Scientist: The target is a Lar family restriction alleviation protein from Photorhabdus, or possibly one domain of it: MKDELNLPCECGGTAVLCWSLWGDKYSYRHKCVRCQDESISYDTPEESASAWMKRMSEAIENHFKTQ

The starting nanobody is: QVQLVESGGGLVQAGGSLRLSCAASGRTSGIRIMGWFRQAQGKEREFVATIDLGGGYPYYTNSVKGRFTISRDDATNTVYLQMNSLKPEDTAIYYCAALRPRPGDGRRKGNFYLYWGQGTQVTVSS

In silico complex, binder last:
């Protein structure tokens, strides 16, 4: 398991890649192991990572506005 | 104790290119995200691009997709923003940002340290 699939969470924890099998199709998501926040599912690990990074970018922007 | 130093800004004609650099120094261990934000005259600072330093996963605001590329050099703790096909609306002060997650109680949103550089001016003339 490579650390490059683990992403930071805005809670300070680490989000890990999770996958599920629906029939014969895999889906992928990220879930923070600390706060249990979880994304929706995507067709590829890369889409899941990109979506998680979108959430992080928005969190950074929001922190700037409120800080 | 993280210092971020931007460079590469300047004046360029529309359609031109610039490459911004941001070097991180000091206590850089634990930084997980670096990125670029920009602020145009009279507007709020807005997100441009981020990159995860673990896996290198980039994310871009819609208005720069296909024109800007964020990249990193892990050996030097430096990130780059390659800016192509520049438009006058890209004119802004560009700020480097770095995020270090805080170890803590885990349930609180926004549990991280955020560091900013001093900014570098990018001006795109028509």
């Amino acid at each position: 398991m490579k650390d490059e699939l683990n992403l930071p969470c805005e809670c300070g924890g680490t989000a890990v890649l999770c996958w599920s099998l629906w029939g014969d199709k895999y889906s992928y998501r990220h879930k923070c192991v600390r706060c249990q926040d979880e994304s929706i599912s995507y067709d590829t690990p890369e889409e899941s990572a990109s979506a998680w990074m979108k959430r992080m970018s928005e969190a950074i922007e929001n922190h700037f506005k409120t800080q | 104790q993280v210092q971020l130093v931007e460079s590469g800004g300047g004046l360029v004609q529309a359609g031109g290119s610039l490459r911004l650099s941001c070097a991180a120094s000091g206590r850089t261990s634990g930084i997980r995200i670096m990125g670029w934000f920009r602020q145009a005259q009279g507007k709020e600072r807005e997100f441009v691009a981020t990159i995860d330093l673990g896996g290198g996963y980039p994310y871009y605001t819609n208005s720069v997709k296909g024109r800007f590329t964020i990249s990193r050099d892990d050996a030097t703790n430096t990130v780059y923003l390659q800016m192509n096909s520049l438009k006058p609306e890209d004119t802004a002060i560009y700020y480097c940002a770095a995020l270090r997650p805080r170890p803590g109680d885990g349930r609180r949103k926004g549990n991280f340290y955020l560091y900013w550089g001093q900014g570098t001016q990018v001006t795109v003339s028509s």

Colleague: Every structure and binding outcome here is a computed prediction rather than an experimental measurement.

Scientist: Numbering each chain sequentially, how does p.Arg32Ser in the binder's CDR1 fare?

Colleague: It ranks worse than the starting design. Neither has a reliably placed complex, so contacts can't explain the difference. Arg32 stays.

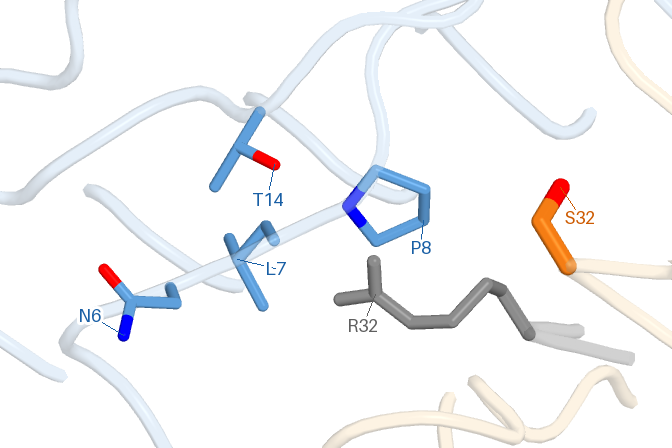
The p.Arg32Ser swap near target Asn6, Leu7, Pro8 and Thr14, with the old side chain in gray, the new one in orange and target residues in blue. The close-ups each come from a single predicted structure, whose polar contacts are dashed; some don't hold up in repeat predictions, and the text doesn't count them.

Scientist: What about p.Phe112Ile in CDR3?

Colleague: That underperforms in silico. A branched aliphatic side chain replaces the ring, but the pose remains uncertain, and Phe112 is kept.

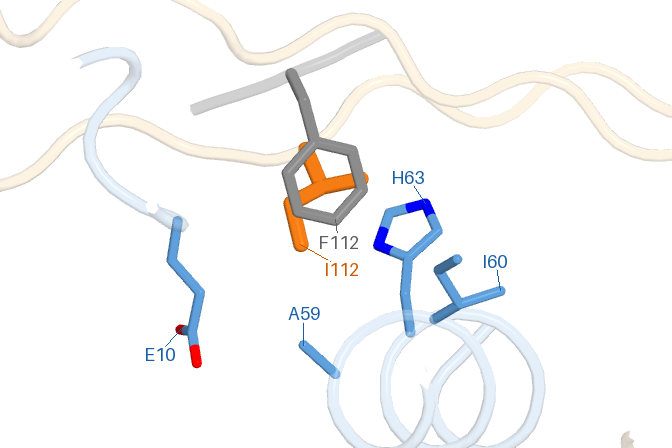
The p.Phe112Ile swap with target Glu10, Ala59, Ile60 and His63.

Scientist: And p.Tyr57His in CDR2?

Colleague: It scores below the starting design. The smaller, more polar ring leaves the binding mode unresolved, so there are no dependable contacts to compare.

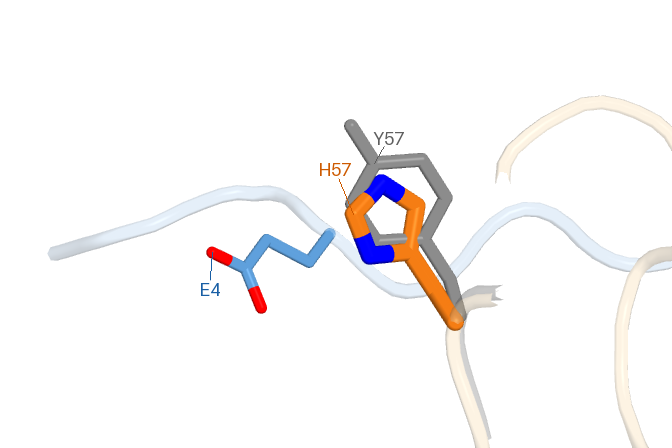
The p.Tyr57His swap near target Glu4, with the old binder laid onto the new pose.

Scientist: What does p.Gly106Ser do in CDR3?

Colleague: It ranks better, making this the best design so far. The complex now has a credible pose, in which Ser106 just grazes target Cys11 and Arg34. Such light contact explains little, though serine may restrict the loop's flexibility. Ser106 is carried forward.

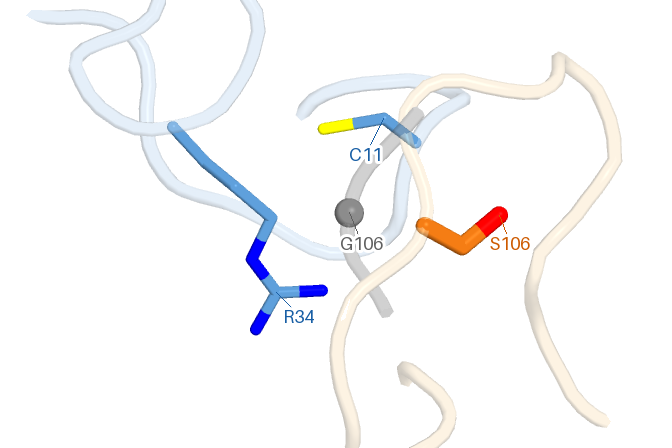
The p.Gly106Ser swap beside target Cys11 and Arg34.

Scientist: With that in place, how does p.Asn111Arg in CDR3 compare?

Colleague: It is computed to be unfavorable. Asn111 lightly brushes target Glu10, and with arginine the pose becomes uncertain. A positive charge near a glutamate sounds attractive, but the longer side chain may not fit. Asn111 stays.

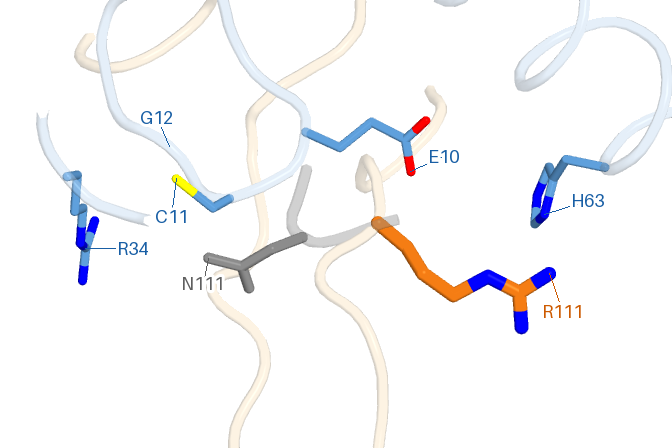
The p.Asn111Arg swap with target Glu10, Cys11, Gly12, Arg34 and His63.

Scientist: Does p.Tyr59Phe in CDR2 change anything?

Colleague: Yes, it ranks worse. Tyr59 lies against Met53, Lys54 and Ser57 on the target's helix, whereas the phenylalanine variant has no dependable placement. Only a hydroxyl is removed, and no hydrogen bond is seen for it, so the contacts leave the loss unexplained.

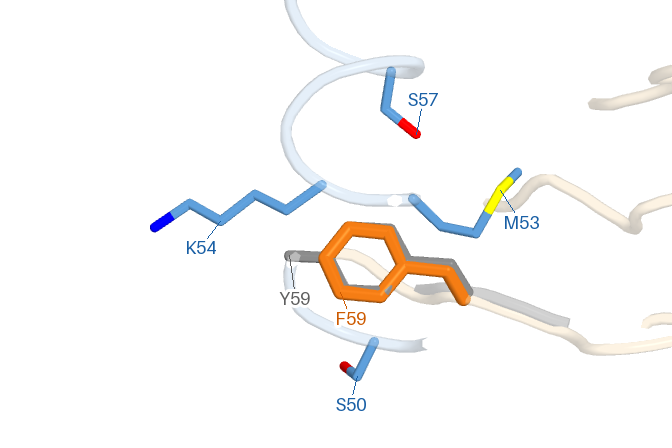
The p.Tyr59Phe swap with target Ser50, Met53, Lys54 and Ser57.

Scientist: What happens with p.Arg107Phe in CDR3?

Colleague: The variant scores below the best design so far. Arg107 rests on Cys35 in a target loop, and phenylalanine leaves the complex poorly defined. A flexible, charged side chain may suit that spot better than a rigid ring, so Arg107 remains.

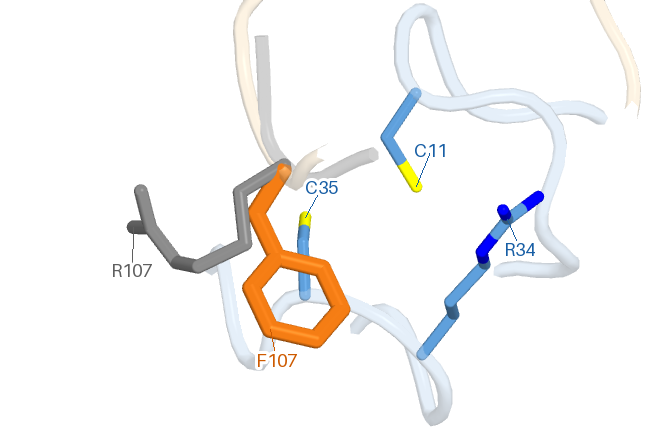
The p.Arg107Phe swap near target Cys11, Arg34 and Cys35.

Scientist: Back in CDR2, what about p.Tyr57Gly?

Colleague: It is predicted to be severely damaging. Tyr57 covers target Leu5, Ala49, Ser50 and Met53, and hydrogen bonds to the backbone of target Glu46 and Ser50. Glycine yields no trustworthy pose, plausibly because it has no side chain to cover this largely hydrophobic patch.

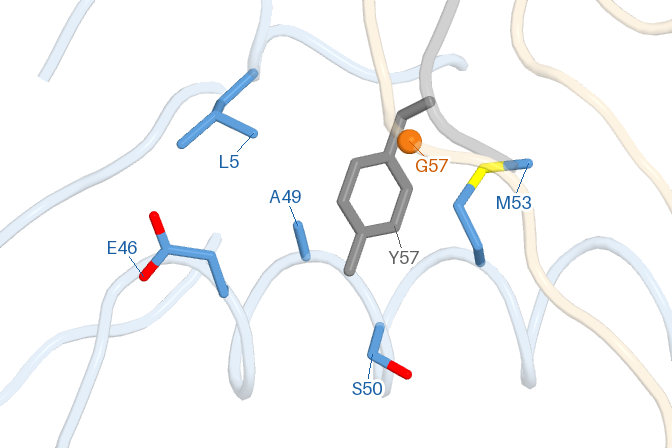
The p.Tyr57Gly swap with target Leu5, Glu46, Ala49, Ser50 and Met53, with the variant laid onto the earlier pose.

Scientist: And p.Asp52Ala, in the same loop?

Colleague: This variant outperforms the best design so far in silico and takes its place. Asp52 presses a carboxylate against target Leu7, Pro8 and Met53, all nonpolar. Alanine keeps the contacts with Pro8 and Met53, probably without the cost of burying a charge. Elsewhere, binder Thr50 now meets target Ser57, and binder Pro101 reaches target Glu10 and Cys11.

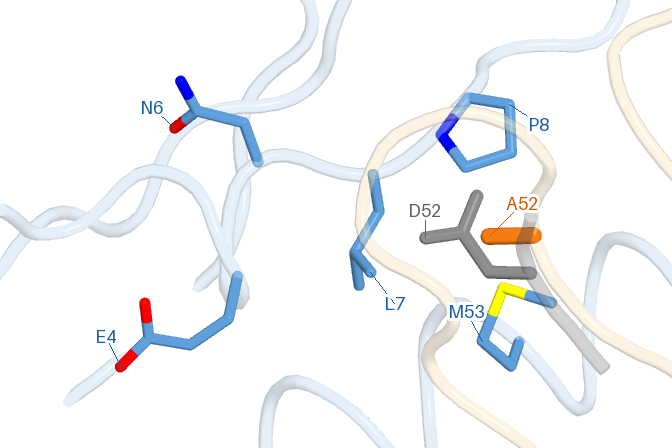
The p.Asp52Ala swap with target Glu4, Asn6, Leu7, Pro8 and Met53.

Scientist: On top of Ser106 and Ala52, how does p.Tyr57Ile do?

Colleague: It is computed to be favorable and is carried forward. In this background Tyr57 touches target Leu5, Leu7, Ala49 and Met53 and hydrogen bonds to target Ser50. Isoleucine gives up that bond but keeps the nonpolar contacts. Alongside histidine and glycine, this suggests that hydrophobic coverage is what matters here.

The surrounding interface shifts too. Binder Arg32 and Gly110 gain hydrogen bonds to the backbone of target Asn6 and Glu10, respectively, and binder Ile33 reaches target Met53. Meanwhile, binder Ala52 loses target Pro8, binder Tyr59 loses target Ser50, and binder Pro101 loses target Glu10.

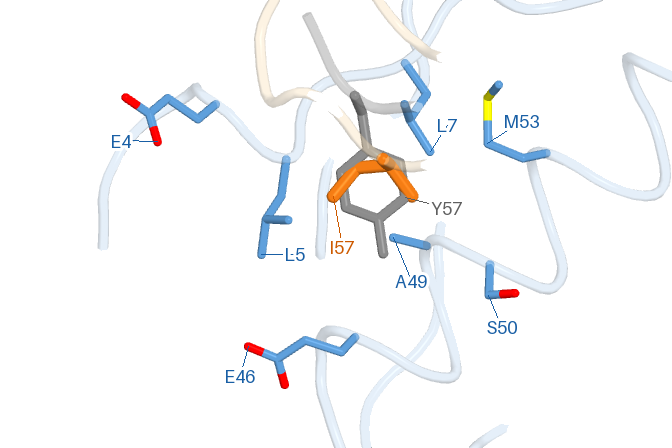
The p.Tyr57Ile swap with target Leu5, Leu7, Ala49, Ser50 and Met53.

Scientist: What is the effect of p.Ile33Val in CDR1?

Colleague: It ranks far worse. Ile33 spans target Pro8, Met53 and Met56, while valine, one carbon shorter, no longer reaches Met56. Binder Arg32 gains a hydrogen bond to target Thr14, but that apparently can't make up for a less completely filled hydrophobic site. Ile33 is retained.

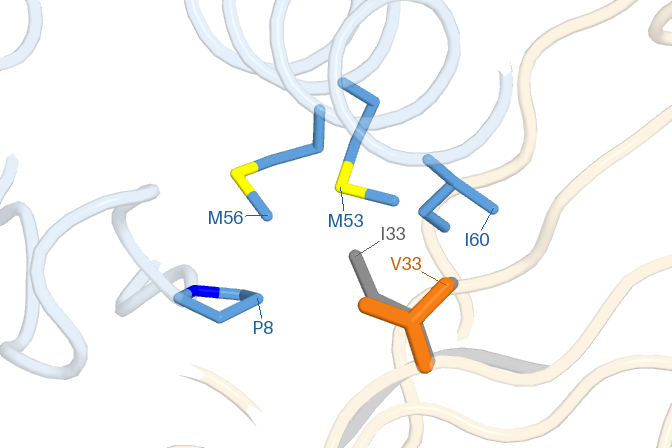
The p.Ile33Val swap with target Pro8, Met53, Met56 and Ile60.

Scientist: Next door, what about p.Arg32Tyr?

Colleague: That scores far below the best design so far. Arg32 lies on target Pro8 and hydrogen bonds to the backbone of target Asn6. With tyrosine the binder can't be placed reliably, perhaps because the stiff ring is hard to accommodate there.

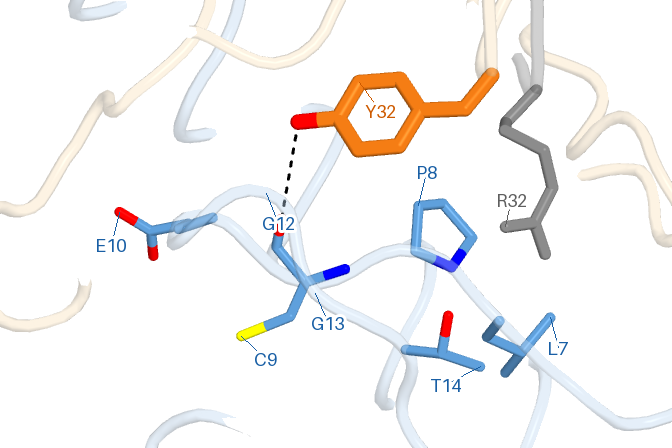
The p.Arg32Tyr swap beside the target stretch from Leu7 to Thr14.

Scientist: How does p.Pro101Leu in CDR3 come out?

Colleague: It underperforms in silico. Both side chains touch target Gly12, but binder Phe112 loses its contact with target Glu10, even as binder Tyr59 gains one with target Ser57. Proline may help hold CDR3 in shape, and it stays.

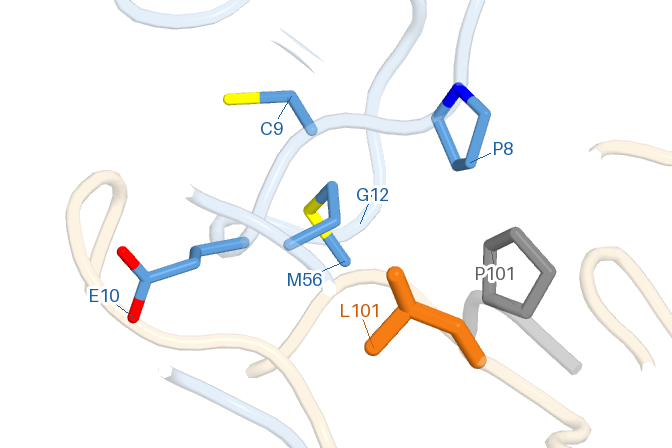
The p.Pro101Leu swap with target Pro8, Cys9, Glu10, Gly12 and Met56.

Scientist: And p.Arg32Ala in CDR1?

Colleague: It is predicted to be tolerated, ranking about level, so Arg32 stays. Alanine loses the hydrogen bond to target Asn6 but still touches target Pro8, and binder Arg107 picks up a bond to the backbone of target Cys35. The Asn6 bond therefore looks dispensable. That doesn't clear every small residue, since serine ranks worse, albeit in the starting design.

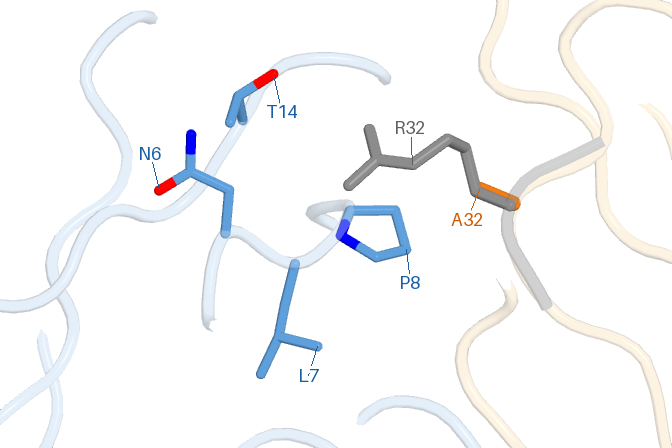
The p.Arg32Ala swap with target Asn6, Leu7, Pro8 and Thr14.

Scientist: What does p.Phe112Asn do in CDR3?

Colleague: It is computed to be strongly unfavorable. Phe112 bridges target Glu10, in a loop, and target Ala59 and His63, on the helix. With the small, polar asparagine, no convincing pose remains. As isoleucine also falls short in the starting design, a broad aromatic face seems to suit this spot.

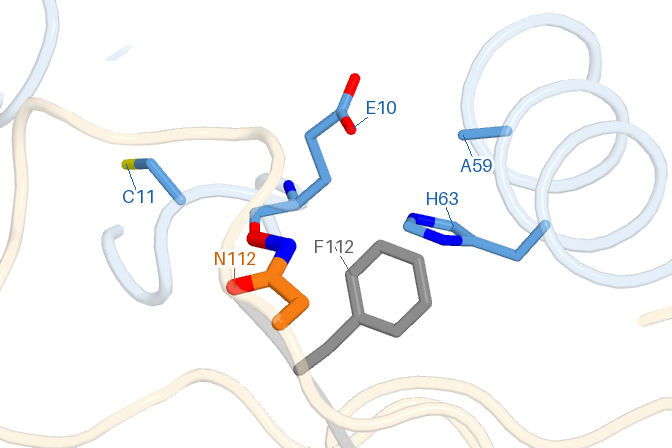
The p.Phe112Asn swap with target Glu10, Cys11, Ala59 and His63.

Scientist: What about p.Ser106Gly, restoring the original residue?

Colleague: It ranks about the same, and Ser106 is kept. Serine only skims target Cys11 and Arg34, and glycine makes no persistent contact. Binder Arg108 gains backbone hydrogen bonds with target Cys11 and Cys35 and settles against the latter, while binder Lys109 loses target Glu10. Serine's earlier advantage thus seems to depend on the background.

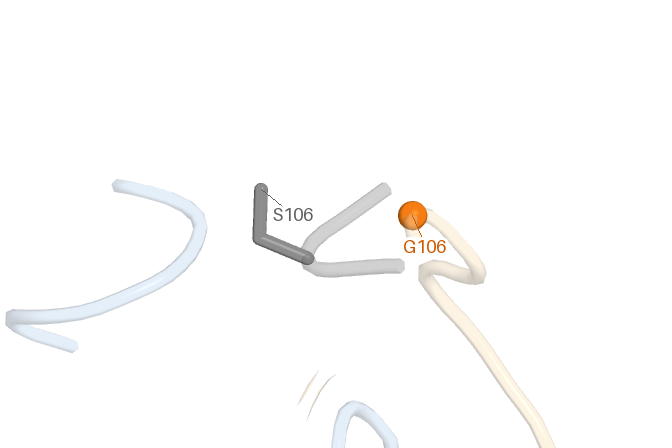
The p.Ser106Gly swap, with the old binder laid onto the new pose and no target residue close enough to be drawn.

Scientist: How does p.Thr50Phe in CDR2 compare?

Colleague: It underperforms by a wide margin in silico. Thr50 sits against target Ser57 and hydrogen bonds to it. Phenylalanine loses that bond while touching target Met53, Met56, Ser57 and Ile60, and binder Phe112 also reaches target Ile60. The added contact doesn't help, possibly because the ring crowds the helix and leaves the serine without its partner. Thr50 stays.

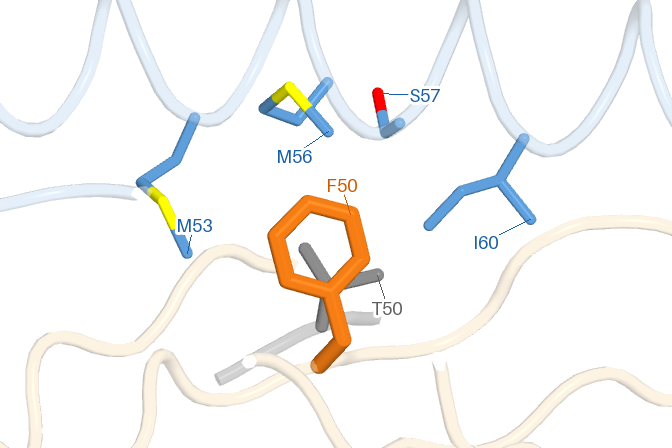
The p.Thr50Phe swap with target Met53, Met56, Ser57 and Ile60.

Scientist: And its neighbor, with p.Ile51Leu?

Colleague: That ranks worse, so Ile51 remains. Either residue makes only glancing contact with target Met53, so the interface doesn't explain the result. The altered branching might affect how CDR2 is supported.

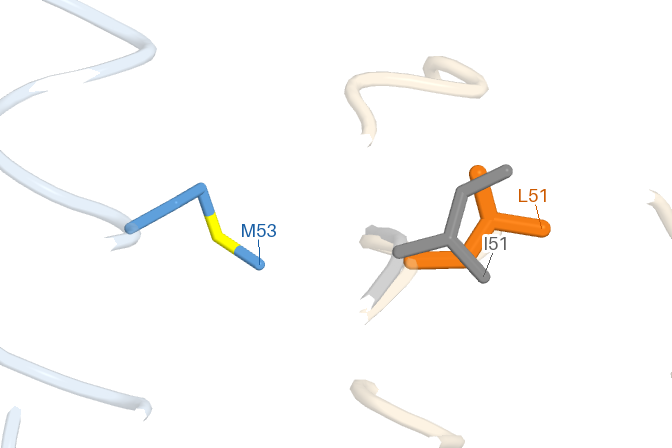
The p.Ile51Leu swap near target Met53.

Scientist: What about p.Tyr59Thr in CDR2?

Colleague: It is predicted to be highly damaging. Tyr59 now rests on target Met53 and Lys54, and threonine leaves the binder's placement in doubt. Neither phenylalanine's ring nor threonine's hydroxyl is enough alone, which suggests the site favors the whole tyrosine.

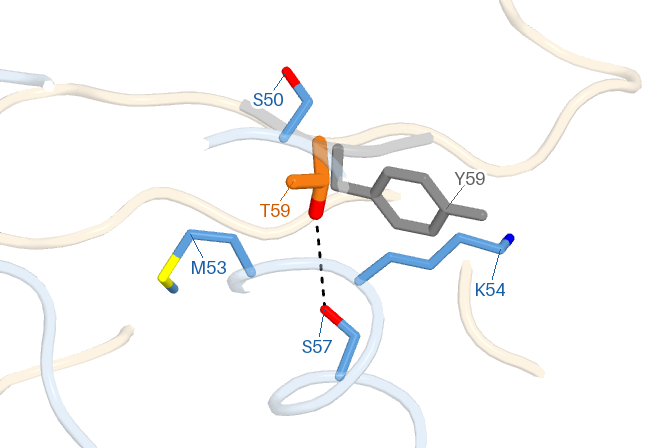
The p.Tyr59Thr swap with target Ser50, Met53, Lys54 and Ser57.

Scientist: Which design comes out best overall?

Colleague: The one carrying p.Asp52Ala/p.Tyr57Ile/p.Gly106Ser, which ranks far better than the start and has a confidently predicted interface. Its sequence is: QVQLVESGGGLVQAGGSLRLSCAASGRTSGIRIMGWFRQAQGKEREFVATIALGGGIPYYTNSVKGRFTISRDDATNTVYLQMNSLKPEDTAIYYCAALRPRPGDSRRKGNFYLYWGQGTQVTVSS

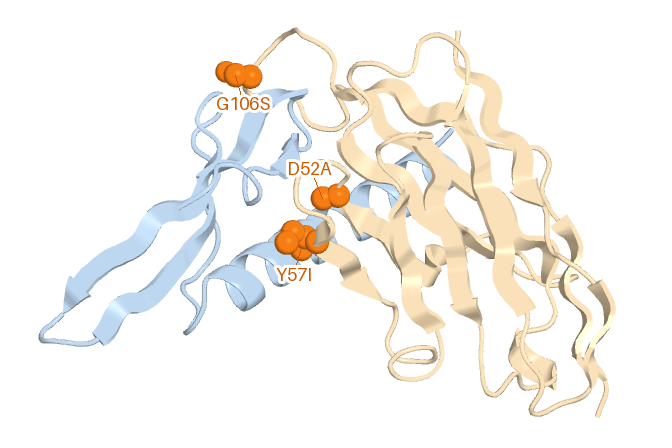
The whole final complex, with the target in pale blue, the binder in pale orange and the side chains that differ from the start as orange spheres.

Scientist: So what does this target want from a binder?

Colleague: The predictions favor well-fitted nonpolar side chains around target Met53 and the nearby Leu5, Leu7, Pro8 and Met56. On the binder, that means a small, uncharged Ala52, an aliphatic Ile57 and the full reach of Ile33. Along the target's helix, they favor binder Tyr59 against Met53 and Lys54, a compact hydrogen bonder like Thr50 facing Ser57, and an aromatic Phe112 against Ala59 and His63.

In CDR3, Gly110 and Asn111 hydrogen bond to the backbone at target Glu10 and Cys11, and Pro101 is preferred to leucine beside target Gly12. Binder Phe37, Leu99, Leu114 and Trp116 surround target Ile60, and binder Glu44 forms a salt bridge with target Lys65, though no swap tests those contacts.

The predictions disfavor aspartate at binder position 52, rings at 32, 50 or 107, arginine at 111, leucine at 51, glycine or histidine at 57, and trimming the side chains at 33, 59 or 112. Positions 32 and 106 have some latitude, accepting alanine and glycine respectively in the final design.